The site on this target, ADP-ribosylation factor-like protein 2-binding protein from Hemiptera, poses a problem of mixed chemistry. Methionine and phenylalanine side chains lie among acids and amides, so a binder must cover greasy surface without stranding polar groups away from water. The starting design is a 90-residue minibinder that faces the site mainly with its second helix.

Target sequence: MEDESCDEGFTLSNSELENRFHQIIGSIEDILIGEDVEFSNLQLHFLEKYWMEFEDVDENKFIYMDIFQEYTQSIEALLENKLAACIPDFDMHQFISDLMSRKEELDGEVFEMLFTLTDFNEFKEMFLDYRARKEGRVQDLSQSIFITSFK

Starting binder: SLTEEELTRILAEAAGASEQNAELVLYNVGRVLYYMNLSPEELMEQIREIARKLLKEEQAERFIERVEELAEEDIEELREAIRAVERKYR

In silico complex, binder last:
């Protein structure tokens, strides 16, 4: 019999939360790198639709807030759908909370993509990087997102 | 009471920034509040960090100064107005 089941009923231990967080990240890596291109096509859709709107200037346009909202809602919905299918009791709100709380300790290409959902500056920089590549000003050496390697 | 529109206007005017840029700062702080429980001090630090990332240096410092005045008057009213900015986009 499981004598310590009360922690597993409604709350997870710190060790279990850490394991669950890494399980979620591993599943997201599979979504980004795997044969299923649904995520990369969605992100590319936004980049191709809106890259000319983004300018490397301090003043932000009226439309940036709307694009950010549309992007975050669409990407979050896709991730939630795929993760809920493979991770029992997946909670998108809790995951984004965990992501935000760990921002200073996390790095790497998966996390750079995830932070475009939570941080407008990261979101804007993603579009400015894409614009630079479209205009031939920067070599496409980035490996942070599959879409950024288009030529 | 302080509405999201009044907060945005007040901070844009104080900073000498567009309402769009003031709203972007407030929206990003509101996204943090949506996901995280912040103490008053943590909230103020998030506001400072985000304002400095999104606004020109002089605009950010004026924005922050005005926010600090509002927080001294009623930090919970400020928090709720910021939440309302974010809620507007859900």
């Amino acid at each position: 019999m499981e004598d310590e089941s009360c922690d597993e009923g409604f709350t997870l231990s710190n060790s279990e939360l850490e394991n669950r967080f890494h399980q979620i990240i591993g599943s997201i890596e599979d979504i980004l790198i795997g044969e299923d291109v649904e995520f990369s096509n969605l992100q590319l859709h936004f980049l191709e639709k809106y890259w000319m709107e983004f300018e490397d200037v301090d003043e932000n346009k009226f439309i940036y807030m709307d694009i950010f909202q549309e992007y975050t809602q669409s990407i979050e919905a896709l991730l939630e759908n795929k993760l809920a299918a493979c991770i029992p009791d997946f909670d998108m709100h809790q995951f984004i909370s965990d992501l935000m709380s760990r921002k200073e300790e996390l790095d790497g290409e998966v996390f750079e993509m995830l932070f475009t959902l939570t941080d407008f500056n990261e979101f804007k920089e993603m579009f400015l990087d894409y614009r630079a590549r479209k205009e031939g000003r920067v070599q496409d050496l980035s490996q942070s997102i599959f879409i950024t390697s288009f030529k | 009471s302080l509405t999201e529109e009044e907060l945005t206007r007040i901070l844009a005017e104080a900073a000498g920034a567009s309402e769009q840029n003031a709203e972007l700062v407030l929206y990003n702080v509101g996204r943090v509040l949506y996901y995280m429980n912040l103490s008053p001090e943590e909230l103020m630090e998030q506001i400072r960090e985000i304002a400095r990332k999104l606004l020109k240096e002089e605009q950010a410092e004026r924005f922050i100064e005005r926010v600090e005045e509002l927080a001294e008057e009623d930090i919970e009213e400020l928090r709720e107005a910021i939440r309302a900015v974010e809620r507007k986009y859900r």

Every structure and every change in binding described here comes from computation, not from experiment.

## Trial 1: Y35L

The binder's Tyr35, on helix 2, lies against target His93, Ile96, Ser97 and Met100. With Y35L, the design is far less likely to bind, by the model. No reliable pose emerges, perhaps because leucine cannot fill the ring's place in this arrangement.

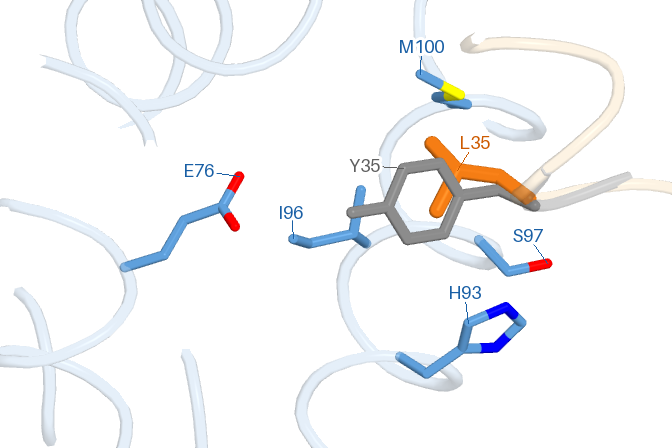
Y35L overlaid on the earlier pose near target His93, Ile96 and Met100, with the old side chain gray, the new one orange and target residues blue. Only one of the repeated predictions is pictured each time, with dashes for its possible hydrogen bonds; the text follows the consensus of the predictions, so the two can differ.

## Trial 2: L54Q

L54Q replaces a helix 3 leucine that touches target Asn121. The variant is predicted to bind better and becomes the best design so far. Gln54 keeps that contact, and an amide probably suits a polar neighbor better. Elsewhere, binder Glu23 reaches target Met65, while binder Tyr27 loses a hydrogen bond to target Gln69.

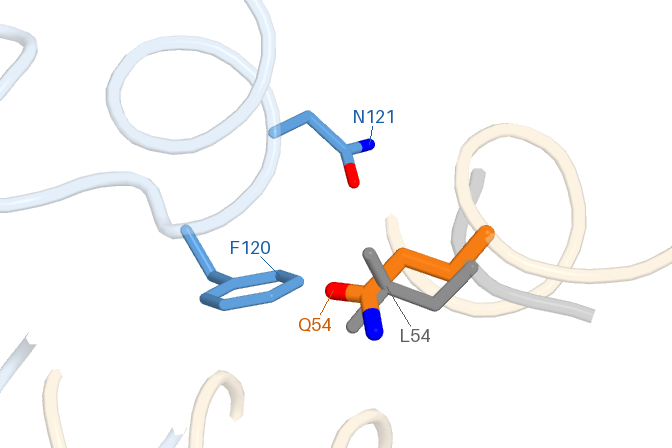
L54Q beside target Phe120 and Asn121.

## Trial 3: L24K

Binder Leu24, on helix 2, nestles among target Asn60, Met65 and Phe120. The calculation strongly disfavors L24K and finds no dependable pose. Burying a charge in these largely nonpolar surroundings is probably too costly.

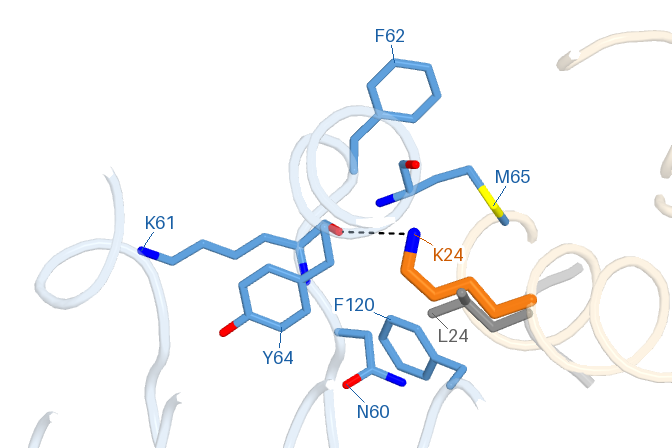
L24K near target Asn60, Met65 and Phe120.

## Trial 4: E68R

E68R reverses a charge on binder helix 4, where the glutamate has no lasting target contact. Predicted binding is essentially unchanged. The arginine also stays clear of the target, which likely explains the indifference.

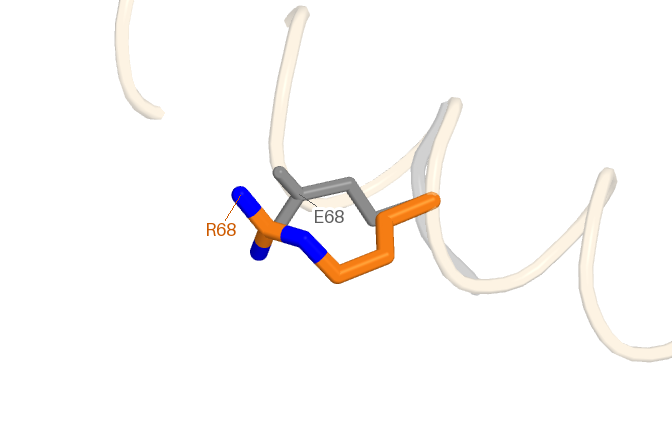
E68R, with no target residue close enough to draw.

## Trial 5: Q20N

Q20N shortens a helix 2 side chain that rests against target Phe62. The calculation has no clear preference. Asn20 still reaches the ring, so either amide seems adequate.

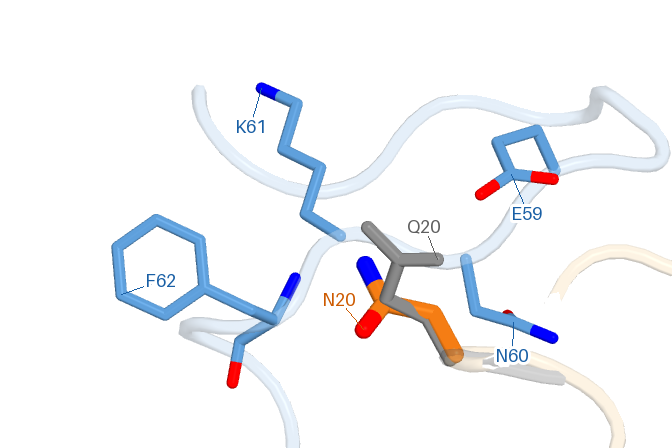
Q20N near target Glu59, Asn60 and Phe62.

## Trial 6: E23D

Binder Glu23, on helix 2, touches target Met65. With E23D, the design is about as likely to bind, by the model. Aspartate preserves both the contact and the charge.

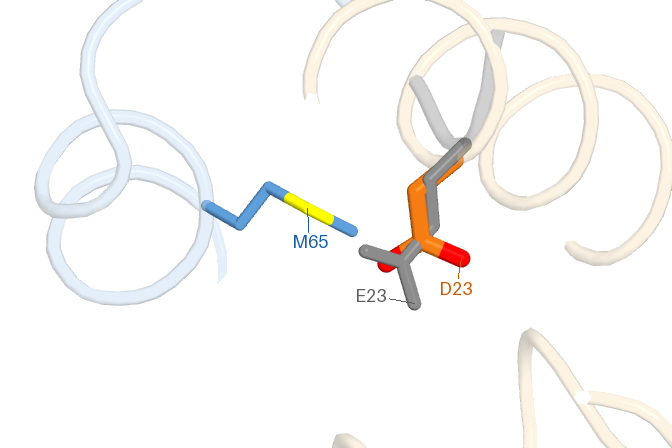
E23D beside target Met65.

## Trial 7: L24E/K56M

L24E/K56M changes the binder leucine among target Asn60, Met65 and Phe120, along with a loop lysine that forms a salt bridge with target Asp58. The pair is predicted to destabilize the complex greatly, leaving no trustworthy pose. A buried charge at position 24 is the suspect, as in trial 3, though this trial cannot separate the substitutions.

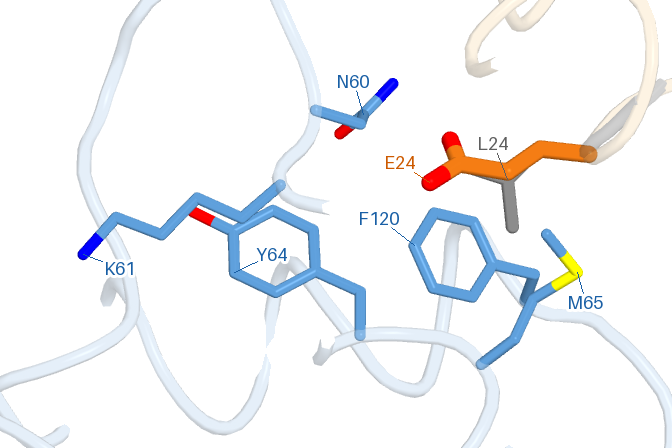
L24E overlaid on the earlier pose near target Asn60, Met65 and Phe120.

## Trial 8: E23Q/N28L

E23Q/N28L alters helix 2, where Glu23 touches target Met65 and Asn28 hydrogen-bonds to the backbone of target Phe120. The calculation favors the pair, which is carried forward.

Gln23 stays against Met65, and Leu28 meets the rings of target Phe68 and Phe120. Binder Gln54 gains a hydrogen bond to target Asn121, while binder Asn21 loses its bonds to target Asp58 and Asn60. Removing a charge and adding nonpolar contact may both help, but neither substitution can be credited alone.

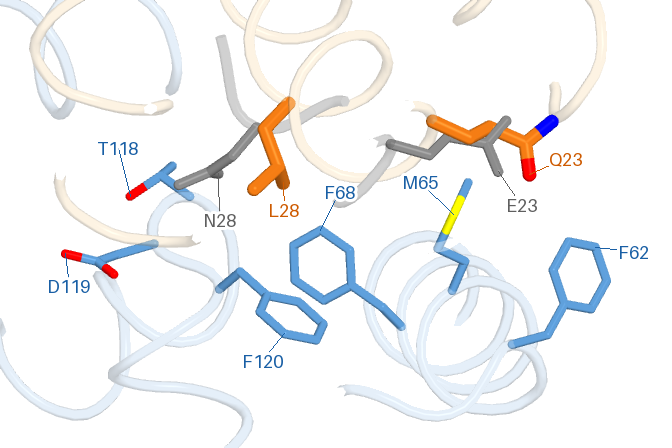
E23Q/N28L near target Met65, Phe68 and Phe120.

## Trial 9: Y34L

Binder Tyr34, on helix 2, leans on target His93 and hydrogen-bonds to it through its own backbone. Y34L is predicted to bind worse. The backbone bond survives but the side-chain contact goes, suggesting that a flat ring fits the histidine better.

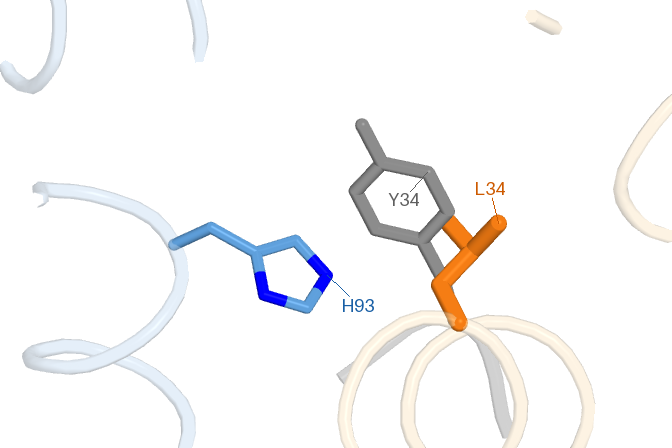
Y34L beside target His93.

## Trial 10: L28T

L28T puts a smaller, more polar residue where the binder's leucine meets target Phe68 and Phe120. Predicted binding holds about level, and leucine stays. Thr28 only grazes target Thr118, Asp119 and Phe120, but binder Asn21 recovers its hydrogen bonds, which may offset the lost packing.

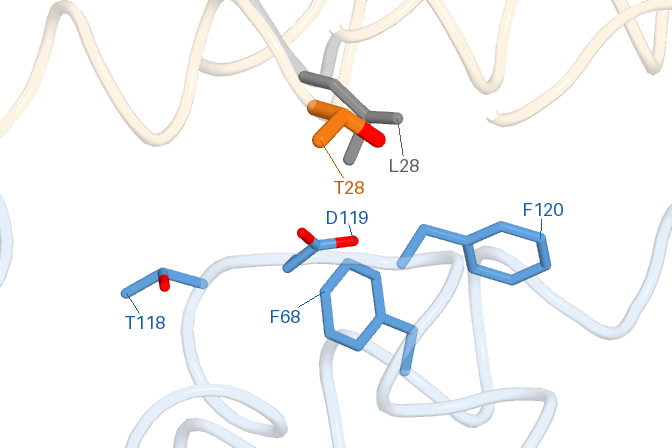
L28T near target Phe68, Thr118, Asp119 and Phe120.

## Trial 11: L24A

L24A trims the binder side chain lodged among target Asn60, Met65 and Phe120. The design becomes less likely to bind, by the model. Ala24 just brushes Met65. Leaving this space empty appears costly, though less so than placing a charge in it.

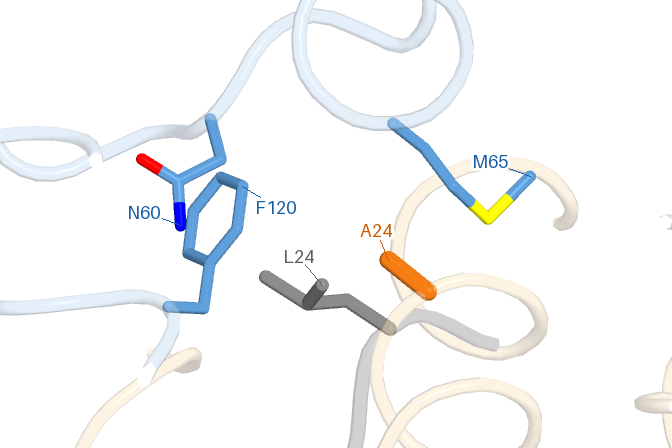
L24A near target Asn60, Met65 and Phe120.

## Trial 12: L28A/Y35F

L28A/Y35F shrinks the leucine against target Phe68 and Phe120 and removes the hydroxyl from binder Tyr35, which now hydrogen-bonds to target Glu76. This design is predicted to bind much worse. Ala28 has no lasting contact, while Phe35 keeps the ring's packing but loses the Glu76 bond. Binder Arg31 also lets go of the target's Leu117 backbone. Either substitution, or both, could be responsible.

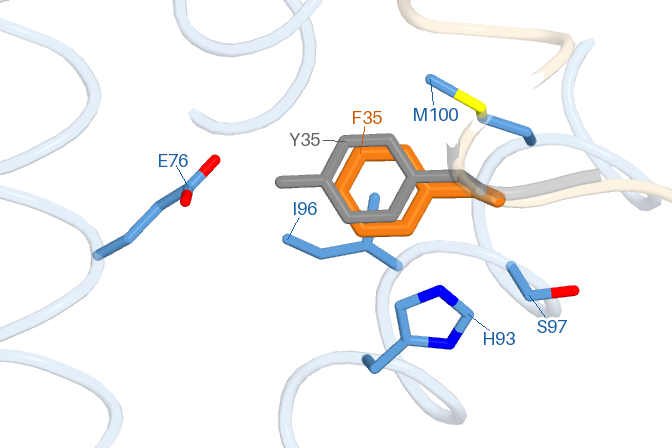
Y35F near target Glu76, His93, Ile96 and Met100.

## Trial 13: Y27H

Binder Tyr27, on helix 2, covers target Met65 and Phe68 and is again hydrogen-bonded to target Gln69. Y27H is disfavored by the calculation. His27 retains Met65 and the hydrogen bond but loses Phe68, so a smaller, more polar ring seems to cover this patch less well.

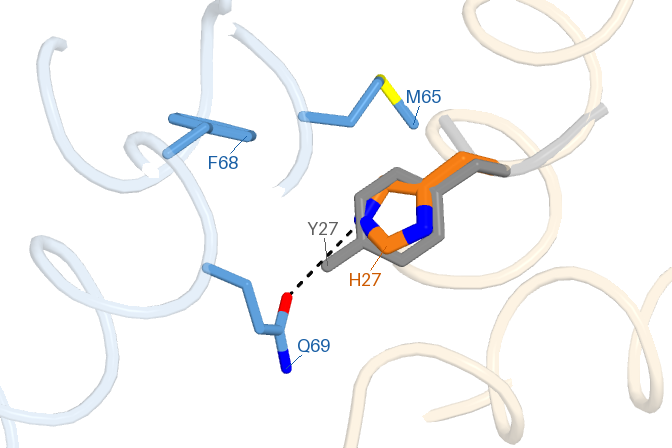
Y27H near target Met65, Phe68 and Gln69.

## Trial 14: S18N/Y35Q

S18N/Y35Q replaces a loop serine hydrogen-bonded to target Glu59 and the tyrosine that spans target Glu76, His93, Ile96, Ser97 and Met100. The calculation rates the pair about even with the best design so far, and it is not kept.

The pose shifts, however. Asn18 only skims target Glu59 and Asn60, and Gln35 target Gln94. Binder Leu24, Leu28 and Arg31 find new partners in target Phe68, Met100 and Ile96, respectively. This repacking may compensate for the missing tyrosine.

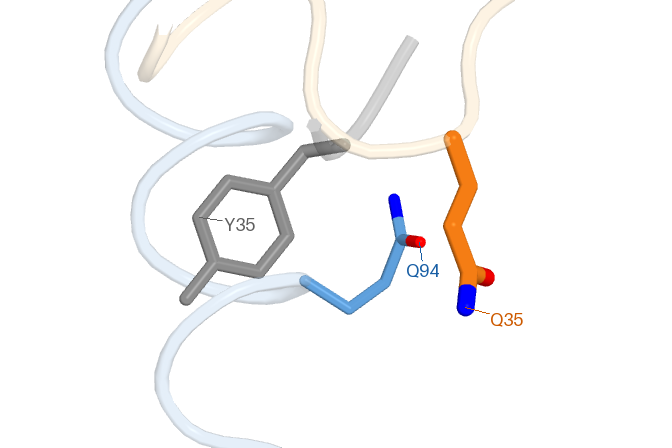
Y35Q near target Gln94, with the old binder overlaid on the new pose.

## Trial 15: Y34F/Y35N

Y34F/Y35N changes both binder tyrosines beside target His93, including the one bonded to target Glu76. The variant is far less likely to bind, by the model, and has no credible pose. Losing the ring at position 35 is a plausible cause, but Y34F is untested alone, and nothing shows why a compensating shift fails to appear.

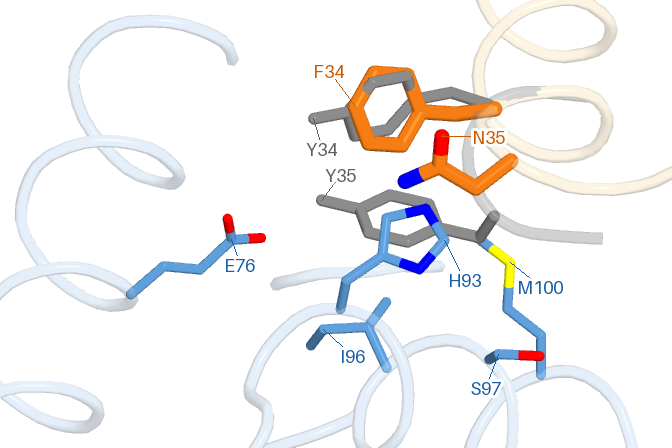
Y34F/Y35N overlaid on the earlier pose near target Glu76, His93, Ile96 and Met100.

## Trial 16: K56I

By now, the binder's loop residue Lys56 makes only glancing contact with target Asp58. K56I leaves predicted binding about where it was. Ile56 has no persistent partner, and the lysine was apparently contributing little.

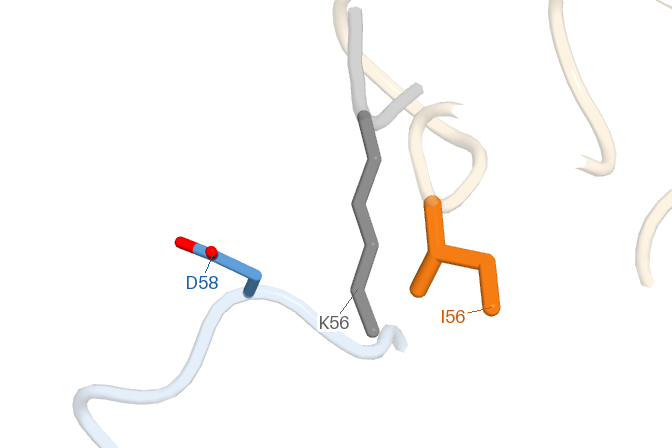
K56I near target Asp58.

## Trial 17: Y27F

Y27F removes the binder hydroxyl that bonds to target Gln69, from the ring covering target Met65 and Phe68. The substitution is predicted to stabilize the complex greatly, giving a new best design so far.

Phe27 lies against all three residues. Binder Asn21 regains hydrogen bonds to target Asn60, and binder Gln23 moves from Met65 to target Phe62, though binder Arg31 loses its salt bridge with target Glu76. Together with Y27H, this suggests that nonpolar coverage matters more here than a hydrogen bond, which must repay the cost of shedding water.

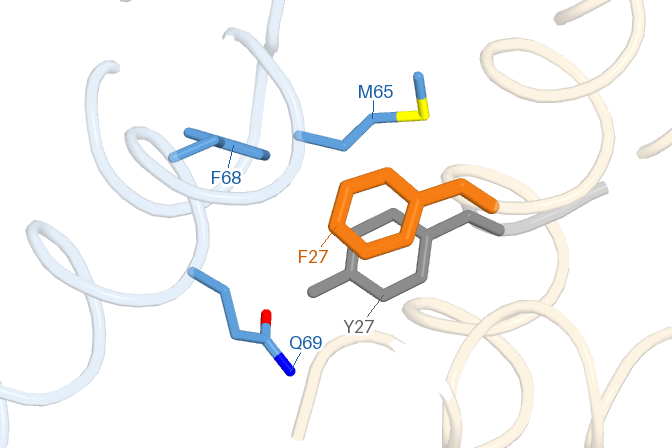
Y27F near target Met65, Phe68 and Gln69.

## Trial 18: K56M

K56M, this time alone, replaces the binder lysine that grazes target Asp58. The calculation sees little difference, and lysine stays. Met56 makes no lasting contact. Although the background has changed, this points further toward L24E as the cause of the loss in trial 7.

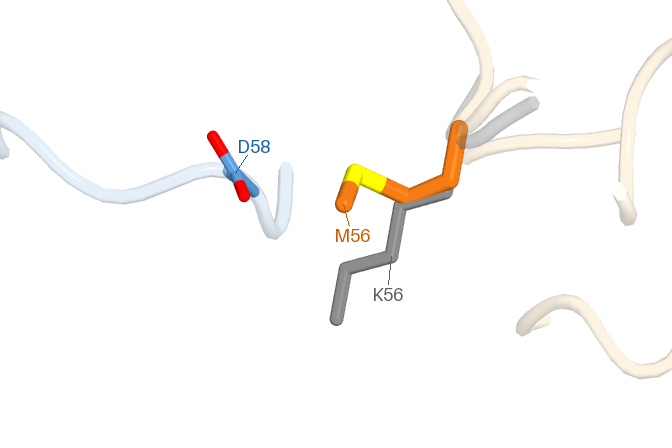
K56M near target Asp58.

## What the target wants

The best design overall comes from trial 17 and carries E23Q/Y27F/N28L/L54Q. It is predicted to bind far better than the start, with a confidently modelled interface.

Final binder: SLTEEELTRILAEAAGASEQNAQLVLFLVGRVLYYMNLSPEELMEQIREIARKQLKEEQAERFIERVEELAEEDIEELREAIRAVERKYR

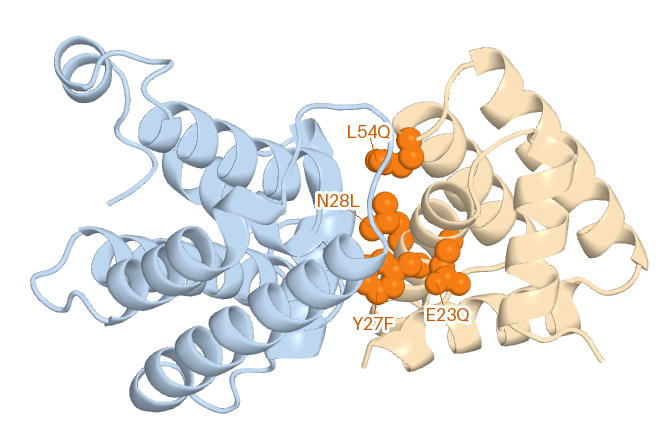
The whole final complex, with the target pale blue, the binder pale orange and side chains that differ from the start as orange spheres.

The predictions favor a nonpolar face on binder helix 2 against target Met65, Phe68 and Phe120, with leucine at position 24 and phenylalanine at 27. Leucine at 28 extends that face, although threonine does about as well. Further along, they favor tyrosine at 34 against target His93, and tyrosine at 35, whose ring meets target Ile96 and Met100 while its hydroxyl reaches Glu76. The only tolerated replacement at 35 comes with a second substitution and a shifted pose.

At the polar rim, the predictions prefer glutamine to leucine at binder position 54, beside target Asn121. Positions 20, 23, 56 and 68 accept the single substitutions tried. What to avoid, by the model, is a charged or very small side chain at 24, a polar ring at 27, and loss of the aromatic rings at 34 and 35.